# Minibinder edits against YcgL domain-containing protein ECA2367

The target was YcgL domain-containing protein ECA2367.

Target sequence: MFCVIYRSVKRDQTYLYVEKKDDFSRVPEELMKSFGAPQLAMVLPLNGRKKLANADIEKVKLALQEQGFYLQVPPPVESLLTTPV

Starting binder sequence: QVRMSRRNLKILYLDLNLLIDAIAADEGEEEAANIRPKPPEPGQSNEEIALELYKVMEKFSEKRLLRAARKYGTEEMVSLISDLFRYVRELRQ

Structure prediction before any mutation:
């Protein structure tokens, strides 16, 4: 299993993971509009890989299998009934 | 003379984080996973951002980063890495 990672030009620190290069057919069209023109950043094999930087690799694998994509966004800075830790 | 735009420095910051992940996971270096660039801040100059990125990139060496970028990344990533090392060399002259 591979993931193909695209970065967004419109949305800072936002990455879109798909299973196949140039295959966004399972990504909702509204998401693709807000994401903008995807720019290829990396192609990674997922088999045998233990972790990813800012994503739980098991959540990424599940999302690719069930939805066909995984969207990584920056953590919210203003989430907000509690003090940030 | 090599010049690094603010936009290209931000792209390199993001791509460097991805590249470090690939290196740490595939090459079995746990210490690599703990080496991260400081995020660019609005008050920093382009020179300051480039030097913060350079601090991290030199720990991997240019040769290793370019090899990883060719293996996992794109020609644009290779170019950004090369440009940063060249830019810093020129600053230090």
């Amino acid at each position: 299993m591979f993931c193909v990672i695209y970065r967004s030009v419109k949305r800072d620190q936002t990455y879109l993971y798909v299973e196949k290069k140039d295959d966004f057919s399972r990504v909702p069209e509204e998401l693709m509009k807000s994401f903008g023109a995807p720019q290829l950043a990396m192609v990674l094999p997922l088999n045998g890989r233990k972790k990813l930087a800012n994503a739980d690799i098991e959540k990424v694998k599940l999302a690719l299998q069930e939805q066909g994509f995984y969207l990584q966004v920056p953590p919210p800075v203003e989430s907000l009934l509690t003090t940030p830790v | 003379q090599v010049r690094m735009s603010r936009r290209n420095l931000k792209i390199l910051y993001l791509d460097l984080n991805l590249l470090i992940d690939a290196i740490a996971a595939d090459e079995g270096e746990e210490e690599a996973a703990n080496i991260r660039p400081k995020p660019p801040e609005p008050g920093q100059s382009n020179e300051e951002i480039a030097l913060e990125l350079y601090k991290v990139m030199e720990k991997f060496s240019e040769k290793r980063l370019l090899r990883a970028a060719r293996k996992y990344g794109t020609e644009e990533m290779v170019s950004l890495i090369s440009d940063l090392f060249r830019y810093v060399r020129e600053l230090r002259q």

All structures and all shifts in binding described here were computed, and none was checked by experiment.

## Leucine 19 to isoleucine

Predicted binding was essentially unchanged, so the starting design remained the running best. On the binder's first helix, both isomers packed against the target's Met42, suggesting that either shape suited this hydrophobic contact.

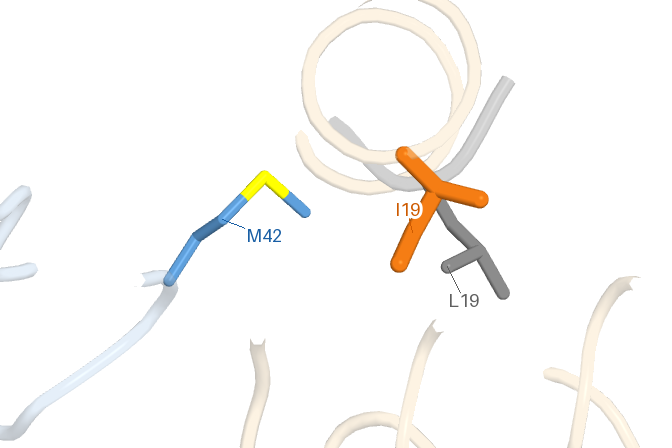
Leucine 19 to isoleucine beside target Met42, with the old side chain gray, the new one orange and target residues blue. These views use one predicted model apiece and draw its polar contacts as dashes; the text counts only contacts that most of the models share.

## Aspartate 21 to leucine, alanine 22 to proline, arginine 36 to methionine, tyrosine 72 to phenylalanine

This variant was predicted to bind about as well as the running best and was not kept. The binder's Asp21 had hydrogen-bonded to the backbone of target Ala53, which leucine's side chain cannot do, and proline tends to disrupt helices. Without a reliable pose, however, the tie went unexplained.

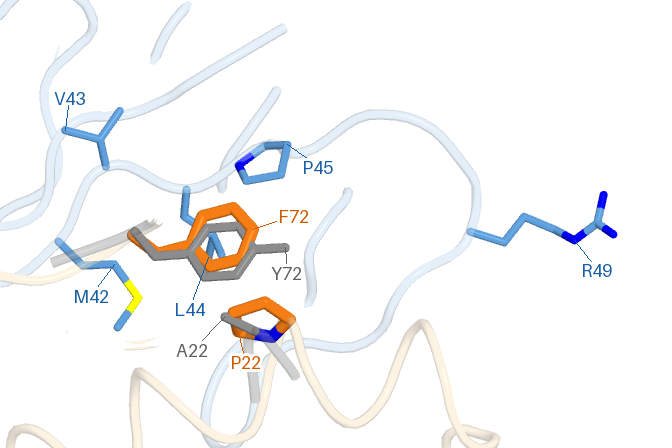
Tyrosine 72 to phenylalanine and alanine 22 to proline, with target Met42, Val43, Leu44 and Arg49.

## Leucine 18 to isoleucine, leucine 19 to phenylalanine, aspartate 21 to asparagine, tyrosine 72 to arginine

The model rated this variant less likely to bind, and it was dropped. The binder's Leu18, Leu19 and Tyr72 had all rested on target Met42. Reshaping that cluster and adding a charge may have spoiled the fit, but the new pose was too uncertain to tell.

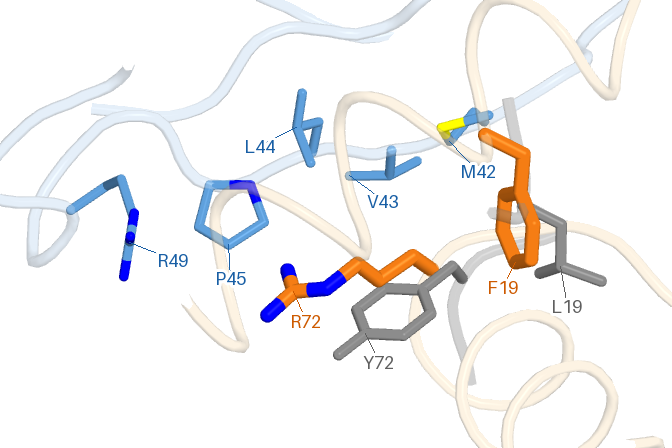
Tyrosine 72 to arginine and leucine 19 to phenylalanine, with target Met42, Val43 and Leu44.

## Tyrosine 13 to phenylalanine, leucine 14 to isoleucine, leucine 19 to arginine, alanine 22 to valine

Predicted binding was weaker, and these first-helix edits were discarded. The binder's Leu14 had lain against target Gln13 and Tyr15, and its Leu19 against target Met42. Arginine seemed a poor partner for methionine, though no dependable pose emerged and no single edit could be blamed.

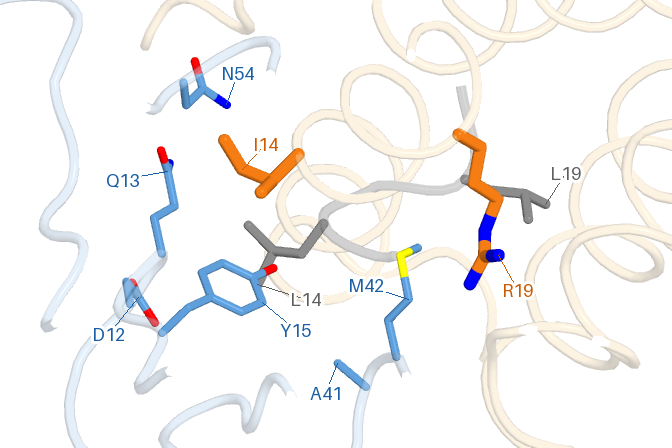
Leucine 14 to isoleucine and leucine 19 to arginine, with target Gln13, Tyr15 and Met42.

## Leucine 14 to methionine

The edit was expected to enhance affinity greatly, making this variant the running best. Methionine kept leucine's contacts with target Gln13 and Tyr15 and also reached target Arg7 and Thr14, while the binder's Lys10 gained a salt bridge to target Asp12. An unbranched side chain may have let the helix settle more comfortably here.

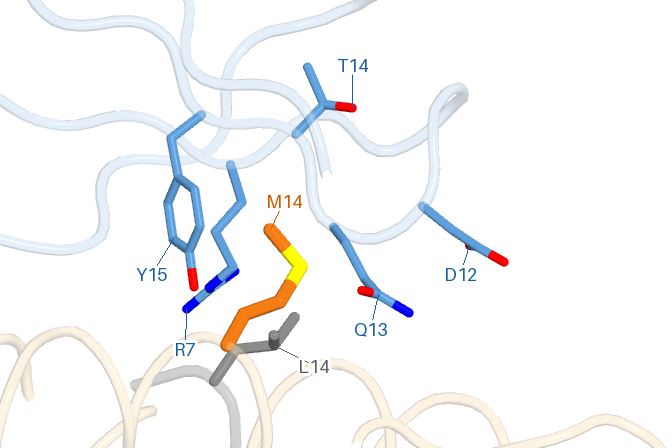
Leucine 14 to methionine, with target Arg7, Gln13, Thr14 and Tyr15.

## Aspartate 15 to glutamate, alanine 33 to leucine, arginine 36 to leucine, lysine 55 to arginine

Predicted binding was stronger, and all four edits were carried forward. The longer Glu15 kept the salt bridge to target Arg7 and added a hydrogen bond and packing with target Tyr15. Leu33, in the binder's second helix, covered the target loop from Lys51 to Ala53, and Leu36, in a binder loop, also met target Ala53. Their predecessors had only grazed that loop.

The binder's Arg55 made no lasting contact, and its Met14 lost touch with target Arg7 and Thr14. The gain could not be assigned to one edit.

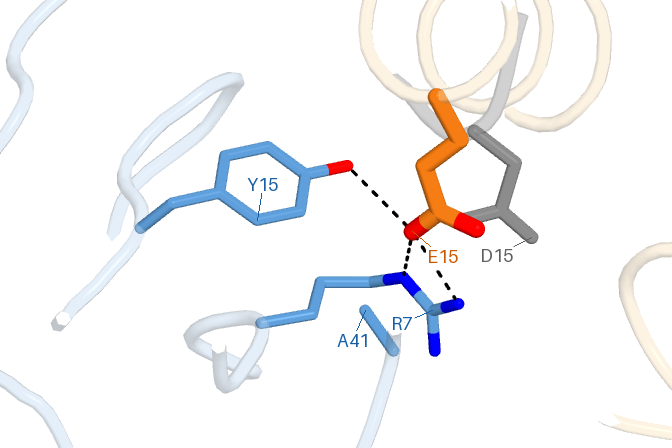
Aspartate 15 to glutamate, with target Arg7, Tyr15 and Ala41.

## Methionine 14 to asparagine

Expected affinity hardly moved, so methionine stayed. Asparagine still packed against target Tyr15 and traded packing with target Gln13 for a hydrogen bond. The site apparently accepted polar as well as hydrophobic side chains.

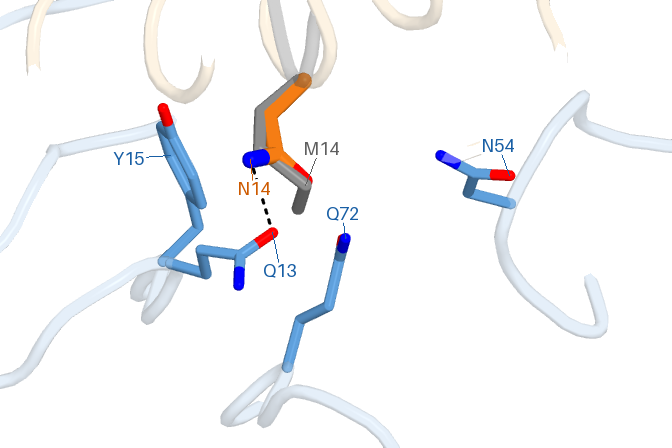
Methionine 14 to asparagine, with target Gln13 and Tyr15.

## Lysine 10 to glutamate, glutamate 15 to lysine, alanine 24 to valine, alanine 25 to glutamate

This variant was far less likely to bind, by the model, and was set aside. The binder's Lys10 had paired with target Asp12, and its Glu15 with target Arg7. Reversing both charges plausibly turned attraction into repulsion, although no trustworthy pose showed this, and the alanine edits near target Arg49 may also have contributed.

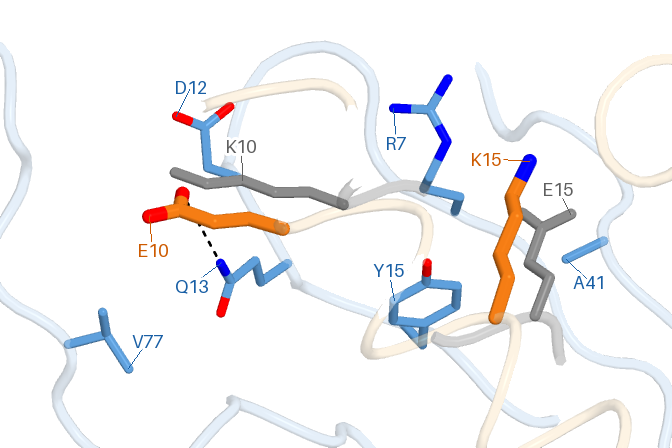
Glutamate 15 to lysine and lysine 10 to glutamate, with target Arg7, Asp12 and Tyr15.

## Glutamate 15 to aspartate, asparagine 17 to glutamine, leucine 36 to arginine, leucine 66 to isoleucine

Predicted binding was much weaker, and the running best stood. The binder's Asp15 kept its polar bonds but no longer packed against target Tyr15, Gln17 lost target Asn54, and Arg36 only brushed target Ala53. Position 66 stayed outside the interface. The binder's Asp21 also lost a salt bridge to target Arg49, so several losses may have added up.

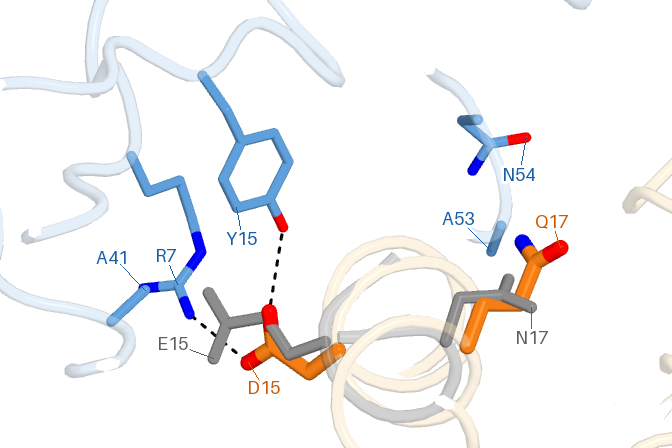
Glutamate 15 to aspartate and asparagine 17 to glutamine, with target Arg7, Tyr15, Ala53 and Asn54.

## Leucine 19 to methionine, aspartate 21 to asparagine, glutamate 30 to methionine, tyrosine 72 to phenylalanine

Together these edits were expected to reduce affinity, and none was kept. The binder's Asp21 and second-helix Glu30 had both formed salt bridges with target Arg49, and their neutral replacements lost them, a likely cost. The binder's Met19 also drew back from target Met42, whereas Phe72 preserved the backbone hydrogen bond to target Val43.

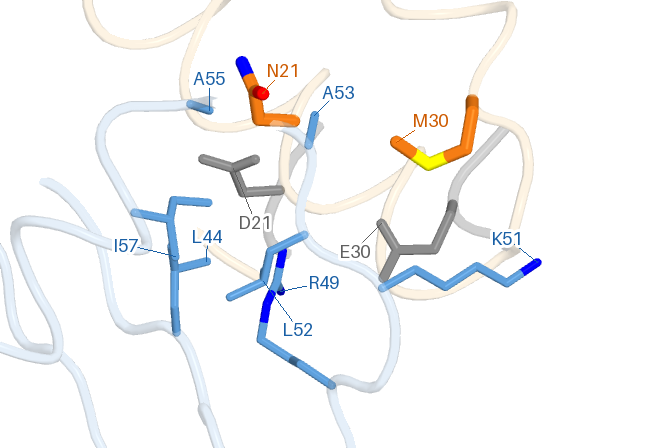
Aspartate 21 to asparagine and glutamate 30 to methionine, with target Arg49, Leu52 and Ala53.

## Leucine 36 to asparagine

The variant was predicted to bind worse, so leucine was retained. Asparagine scarcely reached target Ala53, and the binder's Leu33 lost its contact with target Lys51. Leucine's hydrophobic bulk probably suited the alanine's methyl group better and steadied nearby packing.

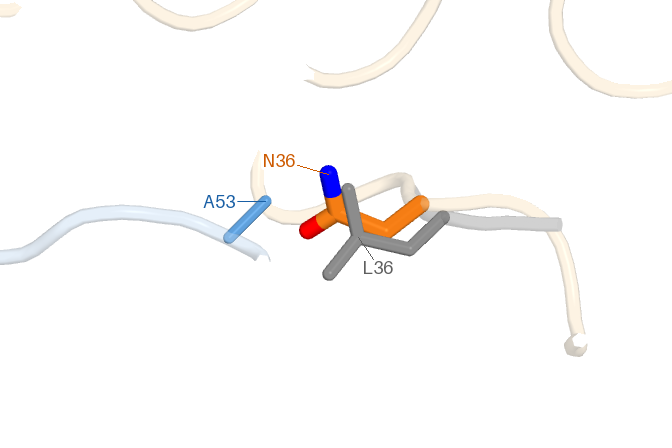
Leucine 36 to asparagine, with target Ala53.

## Asparagine 17 to glutamine

Predicted binding was stronger, and this variant became the running best. The longer amide, on the binder's first helix, stayed against target Asn54 but left target Ala53, so the contacts did not explain the gain. Glutamine's greater helix preference may have helped. Its earlier appearance in a weaker variant probably reflected the accompanying edits.

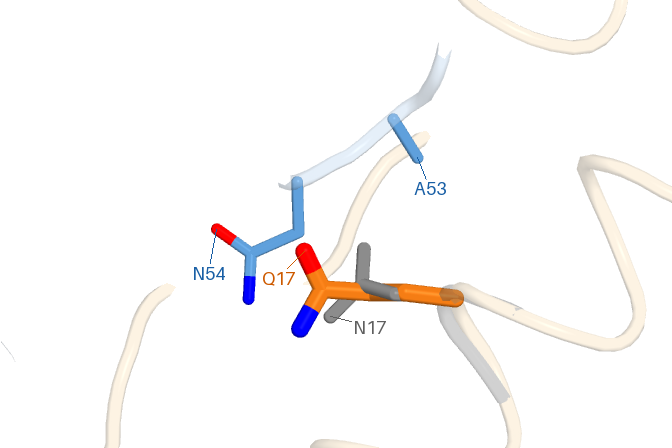
Asparagine 17 to glutamine, with target Ala53 and Asn54.

## Isoleucine 11 to glutamate

The model judged this variant less likely to bind, and isoleucine stayed. Glutamate kept the packing against target Arg7 and even added a salt bridge, leaving the loss unexplained by contacts. With the binder's Glu15 already paired to that arginine, another acid may not have repaid the cost of shedding water.

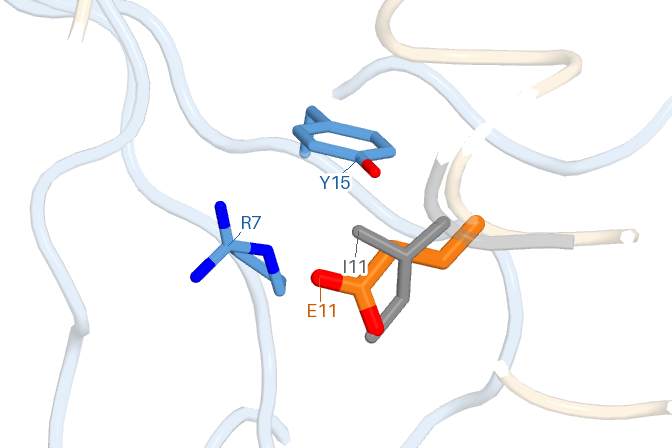
Isoleucine 11 to glutamate, with target Arg7 and Tyr15.

## Serine 61 to glycine, alanine 68 to isoleucine, methionine 77 to threonine, aspartate 83 to asparagine

This set was expected to enhance affinity and was carried forward whole. Only position 77, in the binder's fifth helix, touched the target steadily. There, threonine replaced packing against target Met42 with a hydrogen bond to the backbone of target Ala41. A small hydroxyl side chain could suit an exposed strand backbone, but the other edits might have helped through the binder's fold.

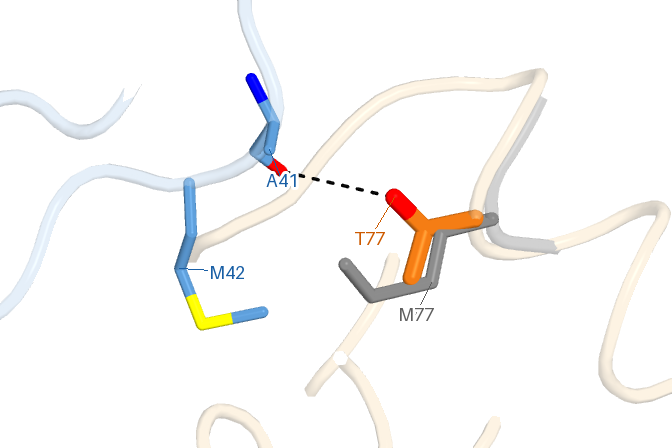
Methionine 77 to threonine, with target Ala41 and Met42.

## Arginine 7 to leucine, glutamate 15 to aspartate, glutamine 17 to asparagine, glutamate 30 to phenylalanine

The variant was predicted to bind worse and was not adopted. The binder's Asp15 kept its salt bridge but lost target Tyr15. Its Phe30 leaned on target Lys51, and neither position 30 nor Asp21 still formed a salt bridge with target Arg49. Those losses apparently outweighed new hydrogen bonds from the binder's Asn17 to target Asn54. Binder position 7 made little contact either way.

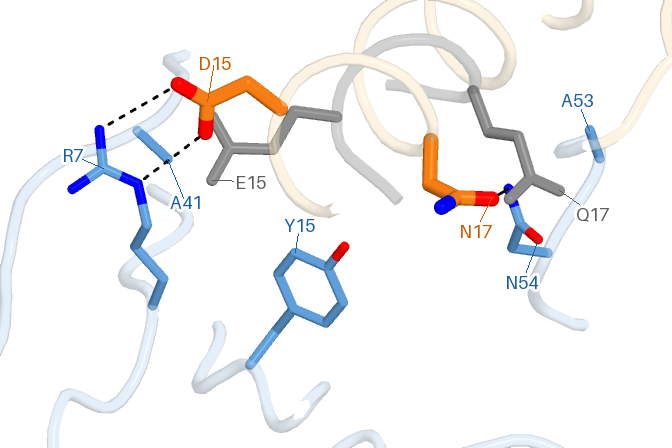
Glutamate 15 to aspartate and glutamine 17 to asparagine, with target Arg7, Tyr15 and Asn54.

## Leucine 33 to isoleucine

Predicted binding stayed level, and the running best kept leucine. Isoleucine lost target Leu52 but still covered target Lys51 and Ala53, which seemed to be enough.

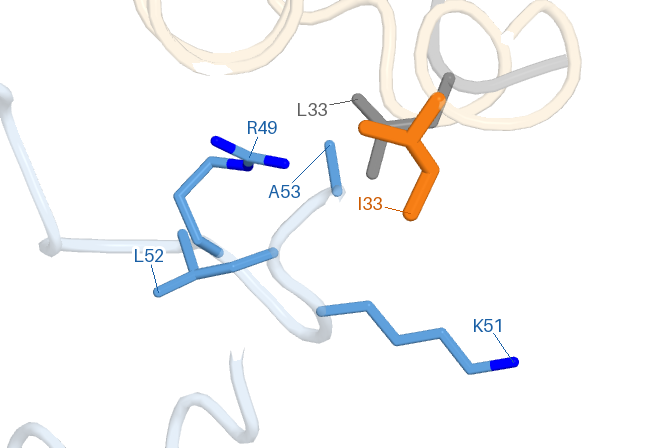
Leucine 33 to isoleucine, with target Lys51, Leu52 and Ala53.

## Glutamate 15 to phenylalanine

A large drop in affinity was predicted, and glutamate stayed. The ring packed against target Tyr15 and Ala41 but could form neither the hydrogen bond to that tyrosine nor the salt bridge to target Arg7. The binder's own Arg7 also came close to the target's Arg7. Packing apparently could not replace the negative charge.

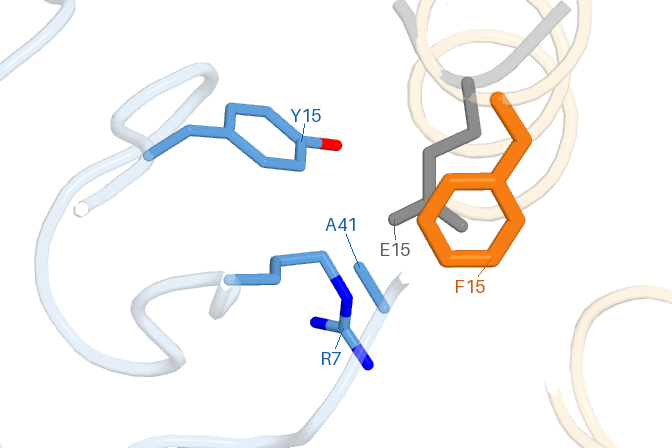
Glutamate 15 to phenylalanine, with target Arg7, Tyr15 and Ala41.

## Aspartate 21 to phenylalanine

By the model, this variant was much less likely to bind, and it was discarded. Aspartate had gripped the target loop through a salt bridge to Arg49 and a hydrogen bond to the backbone of Ala53. With phenylalanine the binder shifted, placing the ring against target Ile5, Tyr15, Tyr17, Met42 and Gln72, while the binder's Gln17 left the loop. The small acid had probably helped fix the pose.

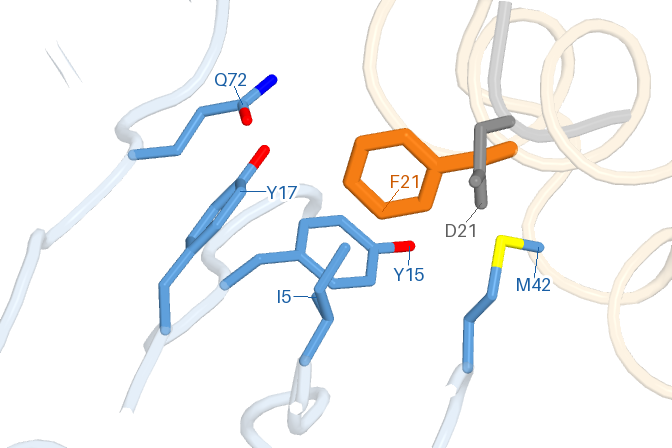
Aspartate 21 to phenylalanine, with the old binder overlaid on the new pose, beside target Ile5, Tyr15, Tyr17 and Met42.

## The final design

The overall best was the variant that introduced Gly61, Ile68, Thr77 and Asn83. It also carried Met14, Glu15, Gln17, Leu33, Leu36 and Arg55. Its interface was modelled with confidence, and it was predicted to bind far better than the starting design.

Final binder sequence: QVRMSRRNLKILYMELQLLIDAIAADEGEEEALNILPKPPEPGQSNEEIALELYRVMEKFGEKRLLRIARKYGTEETVSLISNLFRYVRELRQ

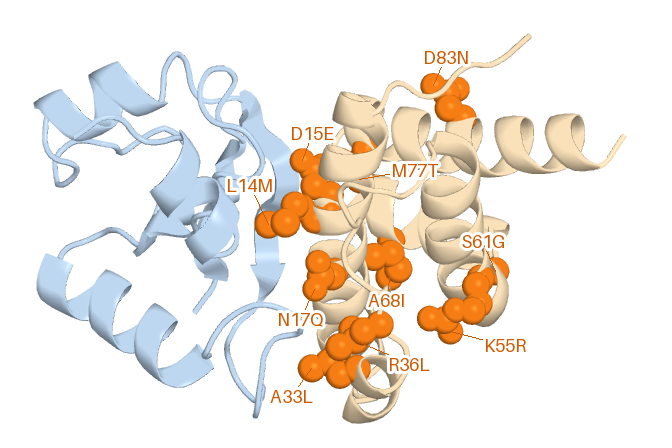
The final complex, with the target pale blue, the binder pale orange and side chains differing from the start as orange spheres.

## What the target wants from a binder

The predictions favored acids facing the target's Arg7 and Arg49. Binder Glu15 served the first, joined by Glu76 in the final model, and also engaged target Tyr15. Binder Asp21 and Glu30 served the second and hydrogen-bonded to the surrounding loop's backbone.

Hydrophobic side chains were favored around these pairs: binder Ile11 against target Arg7, Leu18 and Leu19 around target Met42, and Leu33 and Leu36 over target Ala53. Isoleucine served equally at 19 and 33. Binder position 14 preferred methionine to leucine and tolerated asparagine, while 17 preferred glutamine to asparagine. Binder Tyr72 and Thr77 supplied hydrogen bonds to the target's strand backbone, though neither was tested alone.

The predictions argued against aromatic rings at binder positions 15 and 21, glutamate at 11 and asparagine at 36. Less certainly, because those edits came in groups, they also disfavored reversing the charges at 10 and 15, shortening Glu15 and removing the acid at 30.